A site that mixes greasy and charged side chains poses an awkward chemical problem. A binder has to cover the nonpolar surface while giving any charge it buries a partner to replace the water it displaces. Our example is a bacterial protein containing a polymerase nucleotidyl transferase domain, and the site spans helices and neighbouring loops. The binder is a nanobody, numbered sequentially along its chain, as is the target. All structures here are modelled, and every effect on binding is predicted from those models, not measured.

Target: MATSSTLDTVQIELPLAAIAALCRKYGVEELAIFGSALRDDFRPSSDVDFLVVFTNDDYGPWMSKLIDLEAELSDLLQRKVDLISKRGVEQSRNWIKRKNILQAAKVIYES

Starting nanobody: EVQLVESGGGLVQAGGSLRLSCAASGFTVSRNAMTWYRQAPGKEREWVAAIFSYGSTLYADSVKGRFTISRDNSKNTVYLQMNSLKPEDTAVYYCNVKIRYGYYPPEEYWGQGTQVTVSS

Backbone model:
């Protein structure tokens, strides 16, 4: 339940109530935004990147929760959305990428 | 030119029903997520419901089970069926769409709103 004031560095306006409802629909524990949406170089063509944690790490059959949530966020925001497992980033062997993503990410929803 | 025109508001007793319409022009409602918001006097605008381009729907907890969002693609119109209305539902209701034009940022459009008043 982040407020718009906690997202003042985000370069895109987010419909936080609708995003929260999507997160509840799909059993999301945590959703965070990262990447170019937090930087001055964000462009009209830029993707919007999110990290997700599903409650009990339940991604649904064949990753269906991840796929469906990504599509609905993309439709809601009218942008390409990359929805990435936070657990997958934490397990990445590329420690520089792992550090940069996790330190920069801003949480916009917590169950 | 994108336009959204809401209609169907009015005065209704608590427990009653209304159906709001959002007639759209300048774009195709089935190709975009369409959203309803509401604003009560002295309060911030509040998200109510969405219908996504592929037809799935989403509702705020305060209206879930009582409100139904739908669309009629042949009329390019989105509806909000409001049942079991409560005085707390009293507000101006707005429809909203975001449309992306090529590489430009998405543009957000609002209707003028329609008043719903629920008396006890």

At the outset, the binder's framework residues W47 and D61 meet one target helix: W47 lies against A17, A18 and A21, and D61 pairs with R24. CDR2 reaches from that helix to another, carrying E72, D75 and L76, while CDR3 meets the target's loops at P44 and Q78. Substitutions are always in the binder, and each variant is compared with its parent, the best design so far.

The A33E+K98G variant is predicted to be a far weaker binder than the parent. In the parent, A33 of CDR1 sits against the target's D75, and K98 of CDR3 grazes E13, P15, L76 and Q78. The variant has no reliable pose to inspect. A glutamate beside D75 could be repelled, and glycine could loosen CDR3, but we cannot separate the two effects.

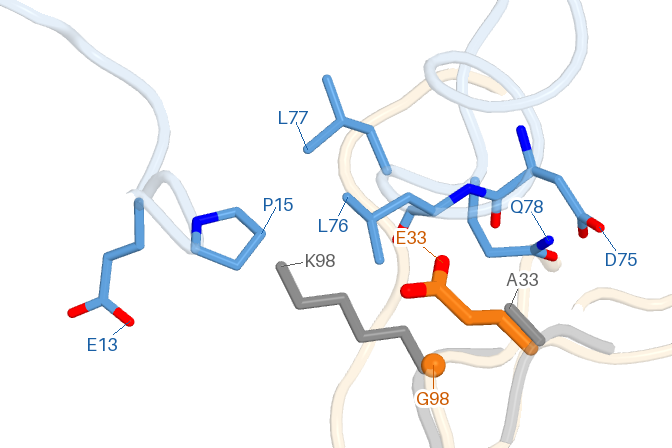
A33E+K98G laid onto the parent's pose near target E13, P15, D75, L76, L77 and Q78, with old side chains gray, new ones orange and target residues blue. The close-ups each come from a single predicted structure, whose polar contacts are dashed; only those that persist from model to model count as bonds in the text.

The model says E108R weakens the interface. Neither glutamate nor arginine makes a lasting contact with the target from this CDR3 position, so the contacts leave the loss unexplained.

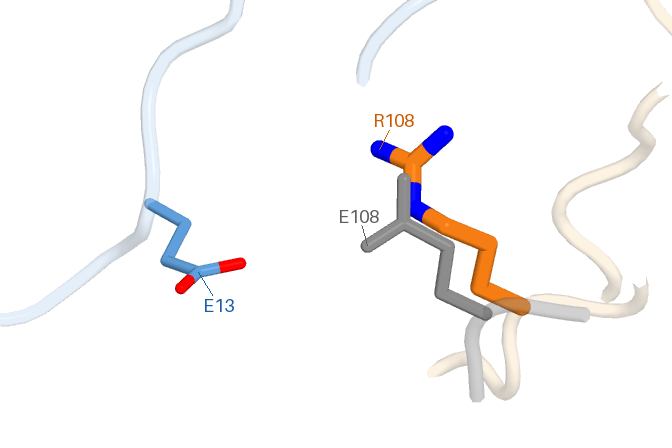
E108R, shown with target E13.

S53K+Y59I is probably a neutral change in the prediction. In CDR2, S53 hydrogen-bonds to the target's D75 through its backbone and its side chain. Lysine keeps the backbone bond and rests against D75 without forming a salt bridge. Isoleucine gives up the faint touch of Y59 on the target's A21. The starting design remains the parent.

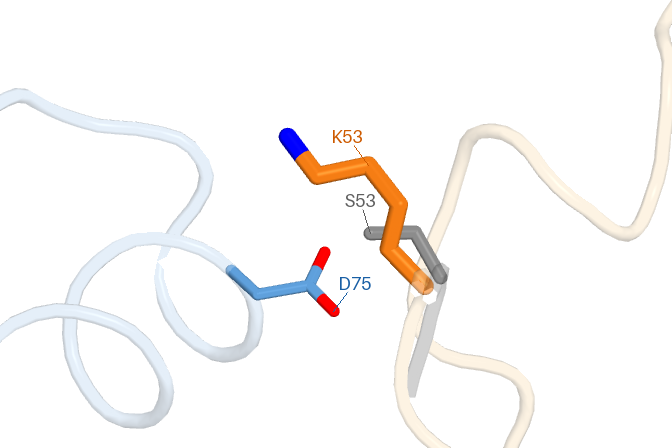
S53K beside target D75.

With S53R, the predicted affinity stays about where it was. Arginine likewise keeps the backbone bond and leans on D75, while the binder's R100 gains a hydrogen bond to the backbone of target Q78. Notice that placing opposite charges near each other does not guarantee an ion pair.

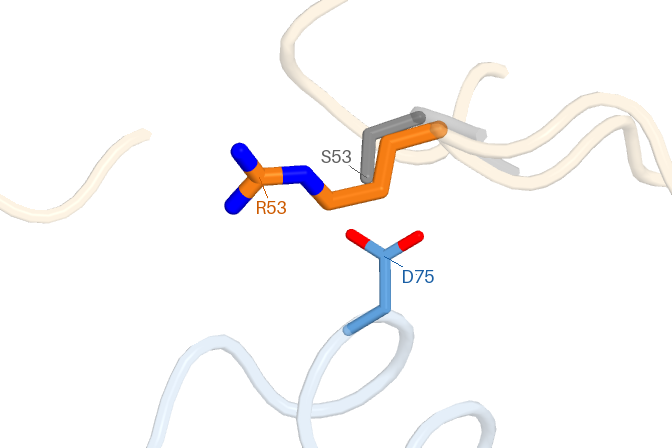
S53R beside target D75.

In the Y54S variant, the modelled interaction is strengthened. The CDR2 tyrosine only brushes the target's D75, and the serine only brushes E72. Nearby, the binder's S56 gains a hydrogen bond to target K25, while F52 loses its packing on L76 in this model. Perhaps removing a bulky, little-used ring lets the loop settle differently. This variant becomes the parent.

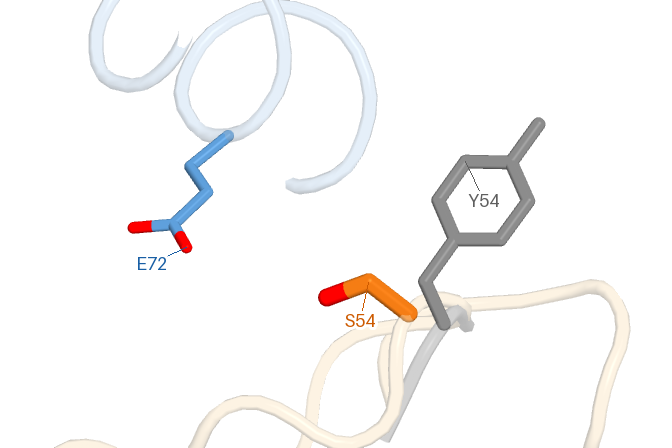
Y54S, shown with target E72.

Predicted affinity improves after N32F+Y104R. In CDR1, asparagine makes only glancing contact with target D75 and Q78, whereas phenylalanine packs against Q78, whose side chain offers a ring some flat surface. CDR3 position 104 skims target P44 before and after, and the binder's K98 now lies against target L77. The added packing is a plausible cause, though neither substitution is tested alone. Both are carried forward.

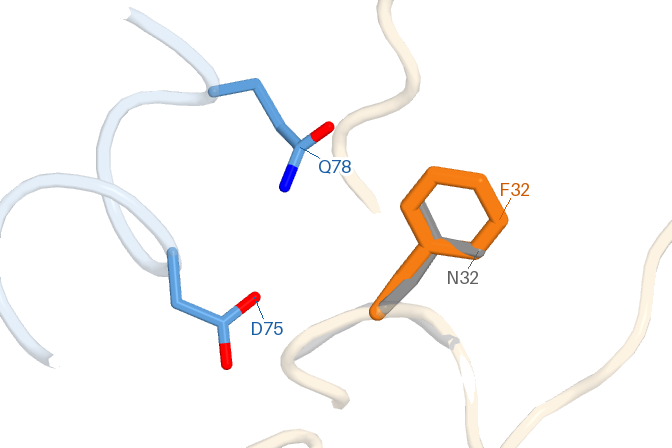
N32F, shown with target D75 and Q78.

The R31T+L58N+R104Y variant is expected to bind far more weakly than the parent, and its pose shifts. Position 31 of CDR1 stays at the fringe of target D75, and the restored tyrosine at 104 has no stable contact. The clearest change is in CDR2, where L58 packs against target A21, L22 and K25. Asparagine keeps only A21, hydrogen-bonding to its backbone. Lost nonpolar packing may be the cost, but the other substitutions could contribute.

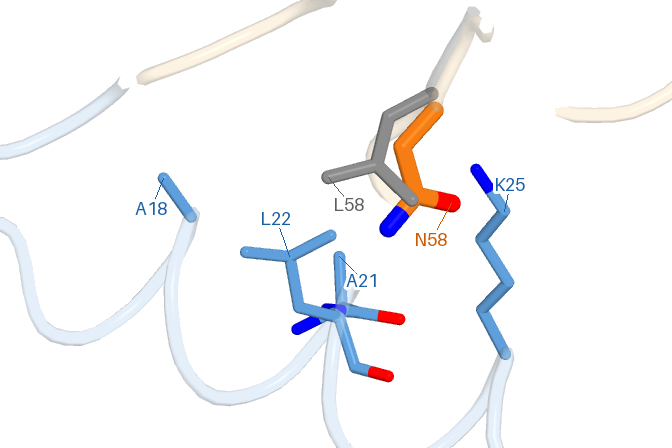
L58N among target A18, A21, L22 and K25.

According to the model, F52D+R100M greatly weakens the interface, and no dependable pose emerges. The parent's F52, in CDR2, lies across target L22, E72, D75 and L76, so aspartate would trade a ring for a negative charge beside acidic residues. R100, in CDR3, hydrogen-bonds to the backbone of target P44 and packs on Q78. Methionine would remove a like charge near the target's R79, but its side chain cannot donate that bond. Either substitution could be responsible.

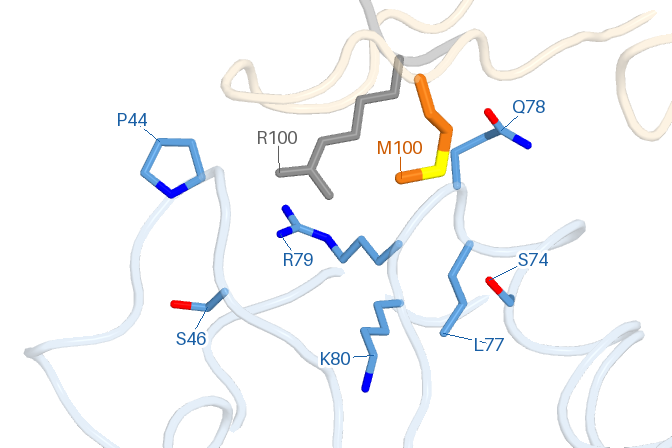
R100M laid onto the parent's pose, with target residues including P44, Q78 and R79.

S53K, now on its own, is predicted to be roughly neutral. Again the backbone bond to target D75 survives, and packing replaces the serine's side-chain bond. The binder's R100 picks up a hydrogen bond to the backbone of target S45, with no evident benefit.

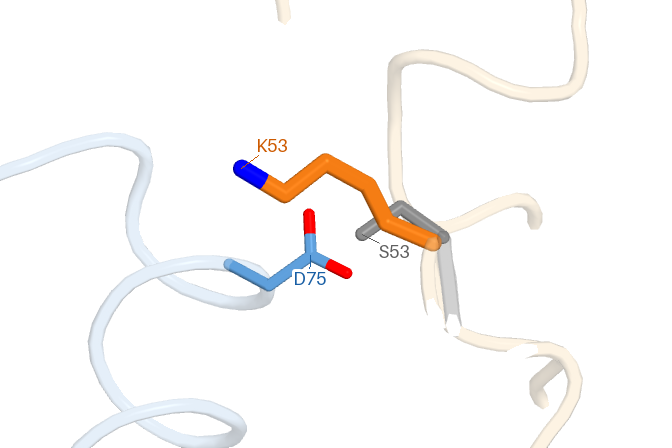
S53K next to target D75.

With Y59F, the computed affinity is essentially unchanged. Either ring makes only marginal contact with target A21, so the hydroxyl at this CDR2 position appears dispensable.

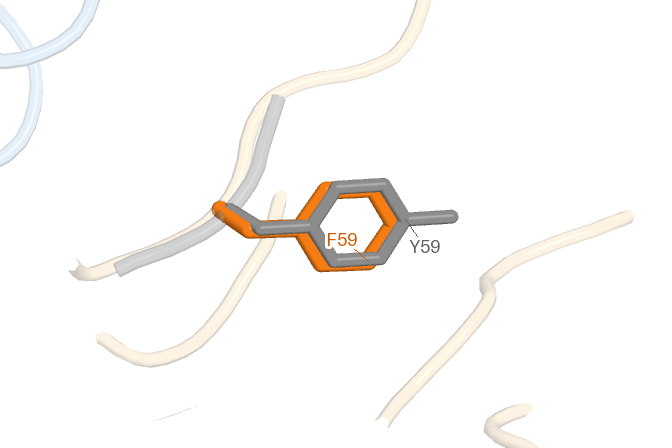
Y59F, with no target residue close enough to be drawn.

In the F52M variant, the predicted interaction is preserved. Methionine still covers target E72, D75 and L76, though it misses L22. The binder's A33 loses its packing and backbone bond to D75, and L58 comes away from K25, while R100 gains a backbone hydrogen bond to Q78. A flexible nonpolar side chain can apparently stand in for the ring, but without a gain the parent keeps F52.

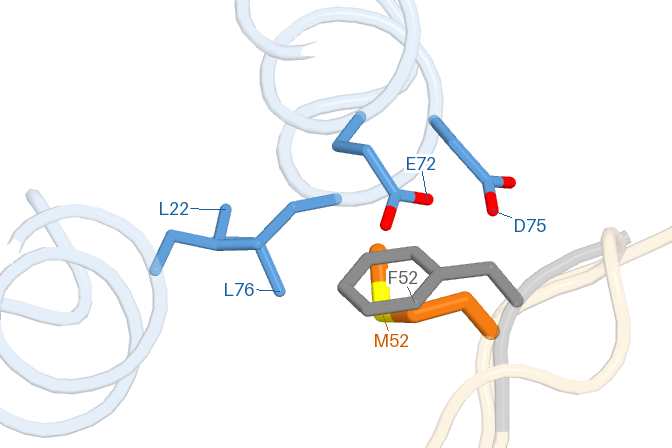
F52M among target L22, E72, D75 and L76.

Modelled affinity after S53A is about the same. Alanine has no hydroxyl and retains only the backbone bond to target D75. Together with lysine and arginine, it suggests that the side chain here matters little, since all of them offer the same main chain.

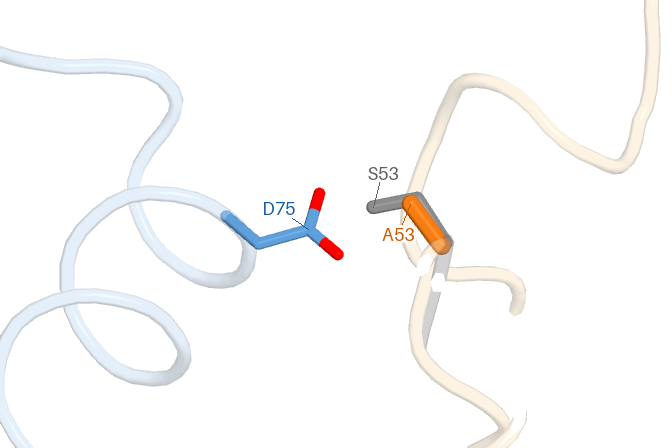
S53A beside target D75.

The F52Y variant is predicted to be a far weaker binder than the parent. It adds just a hydroxyl to the ring lying on target L22, E72, D75 and L76, yet the model can no longer place the binder with confidence. Since methionine is tolerated, a reasonable inference is that this spot has no room or bonding partner for a polar tip.

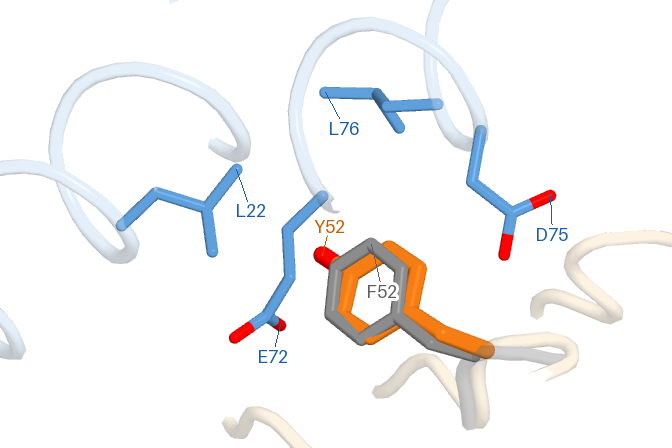
F52Y, shown with target L22, E72, D75 and L76.

The model says L58E weakens the interface sharply. Glutamate packs against the target's K25 and forms a salt bridge with it, and the binder's R100 gains a bond to the backbone of target S45. However, leucine's contacts with A21 and L22 are gone. An ion pair at the edge seems a poor exchange for covering this hydrophobic patch.

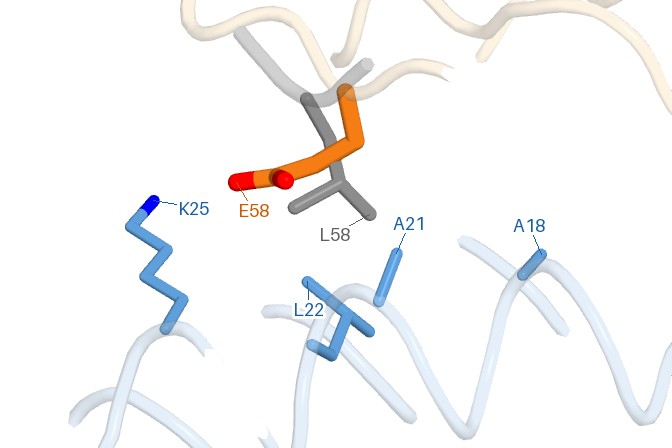
L58E among target A18, A21, L22 and K25.

L58F is also expected to be a much worse binder, and it yields no trustworthy pose. Phenylalanine is hydrophobic, so greasiness alone cannot be the requirement. The space by target A21, L22 and K25 probably suits leucine's size and branched shape better than a broad, rigid ring.

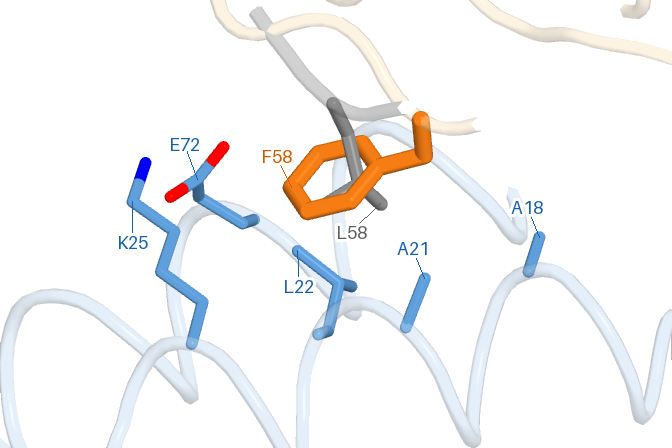
L58F, shown with target A18, A21, L22, K25 and E72.

With I99L+P105T+E108R, all in CDR3, the predicted affinity rises. Position 99 stays on the margin of target Q78, and threonine exchanges proline's packing on P44 for light contact with P44 and R79. R108 now forms a salt bridge with target E13, as does the binder's K98. Recall that E108R alone, in the starting design, makes no such bridge and fares worse. Its new surroundings, perhaps including a loop freed of a proline, may let it reach E13, but no single substitution can take the credit. The whole set is kept.

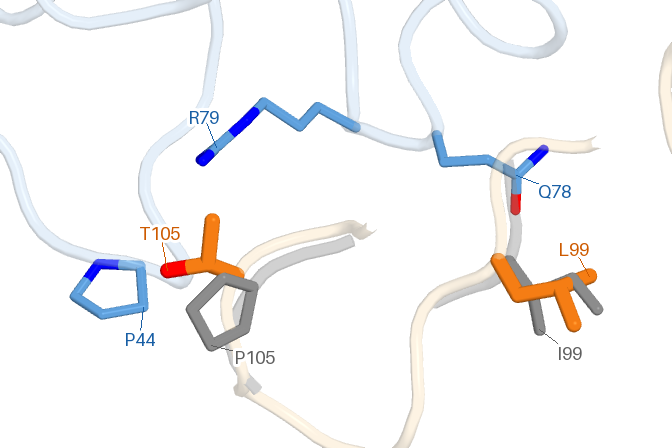
P105T and I99L, shown with target P44, Q78 and R79.

This variant is the best design overall, combining N32F+Y54S+I99L+Y104R+P105T+E108R. It has a confidently modelled interface and is predicted to bind far better than the starting nanobody.

Final nanobody: EVQLVESGGGLVQAGGSLRLSCAASGFTVSRFAMTWYRQAPGKEREWVAAIFSSGSTLYADSVKGRFTISRDNSKNTVYLQMNSLKPEDTAVYYCNVKLRYGYRTPERYWGQGTQVTVSS

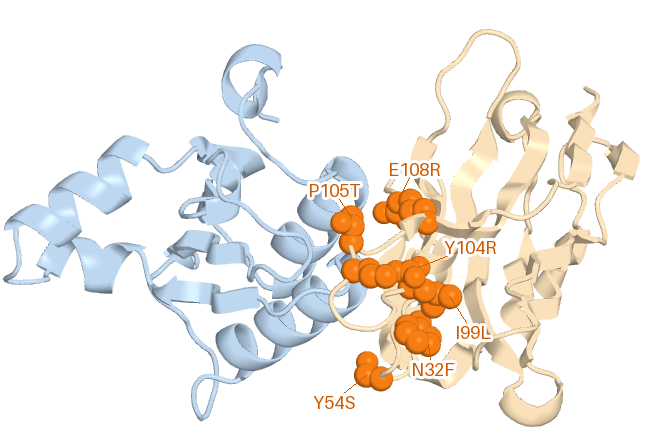
The whole final complex, with the target pale blue, the binder pale orange and side chains that differ from the start as orange spheres.

What, then, does this target want? The predictions favor a closely fitted nonpolar centre on its helices: leucine at binder position 58, against A21, L22 and K25, and phenylalanine or methionine at 52, over E72, D75 and L76. The target's D75 is held by the binder's backbone at 33 and 53, with considerable freedom of side chain at 53. A small serine is preferred to tyrosine at 54, and S56 supplies hydrogen bonds to target K25 and E72.

Around that centre, the best model places the binder's F32 and P106 on Q78, Y103 on S45, R100 at the backbone of P44, and the basic K98 and R108 at E13, with the caution that R108 is favored only in company with other changes. The binder's W47 and D61 keep their places on the helix bearing A21 and R24, though neither is varied here.

The predictions argue against a hydroxyl on the ring at 52, and against an acid or an aromatic ring at 58. On weaker evidence from combined substitutions, they also discourage asparagine at 58 and acids at 33 or 52, next to the target's D75. Above all, they disfavor giving up well-fitted nonpolar packing to gain a polar contact.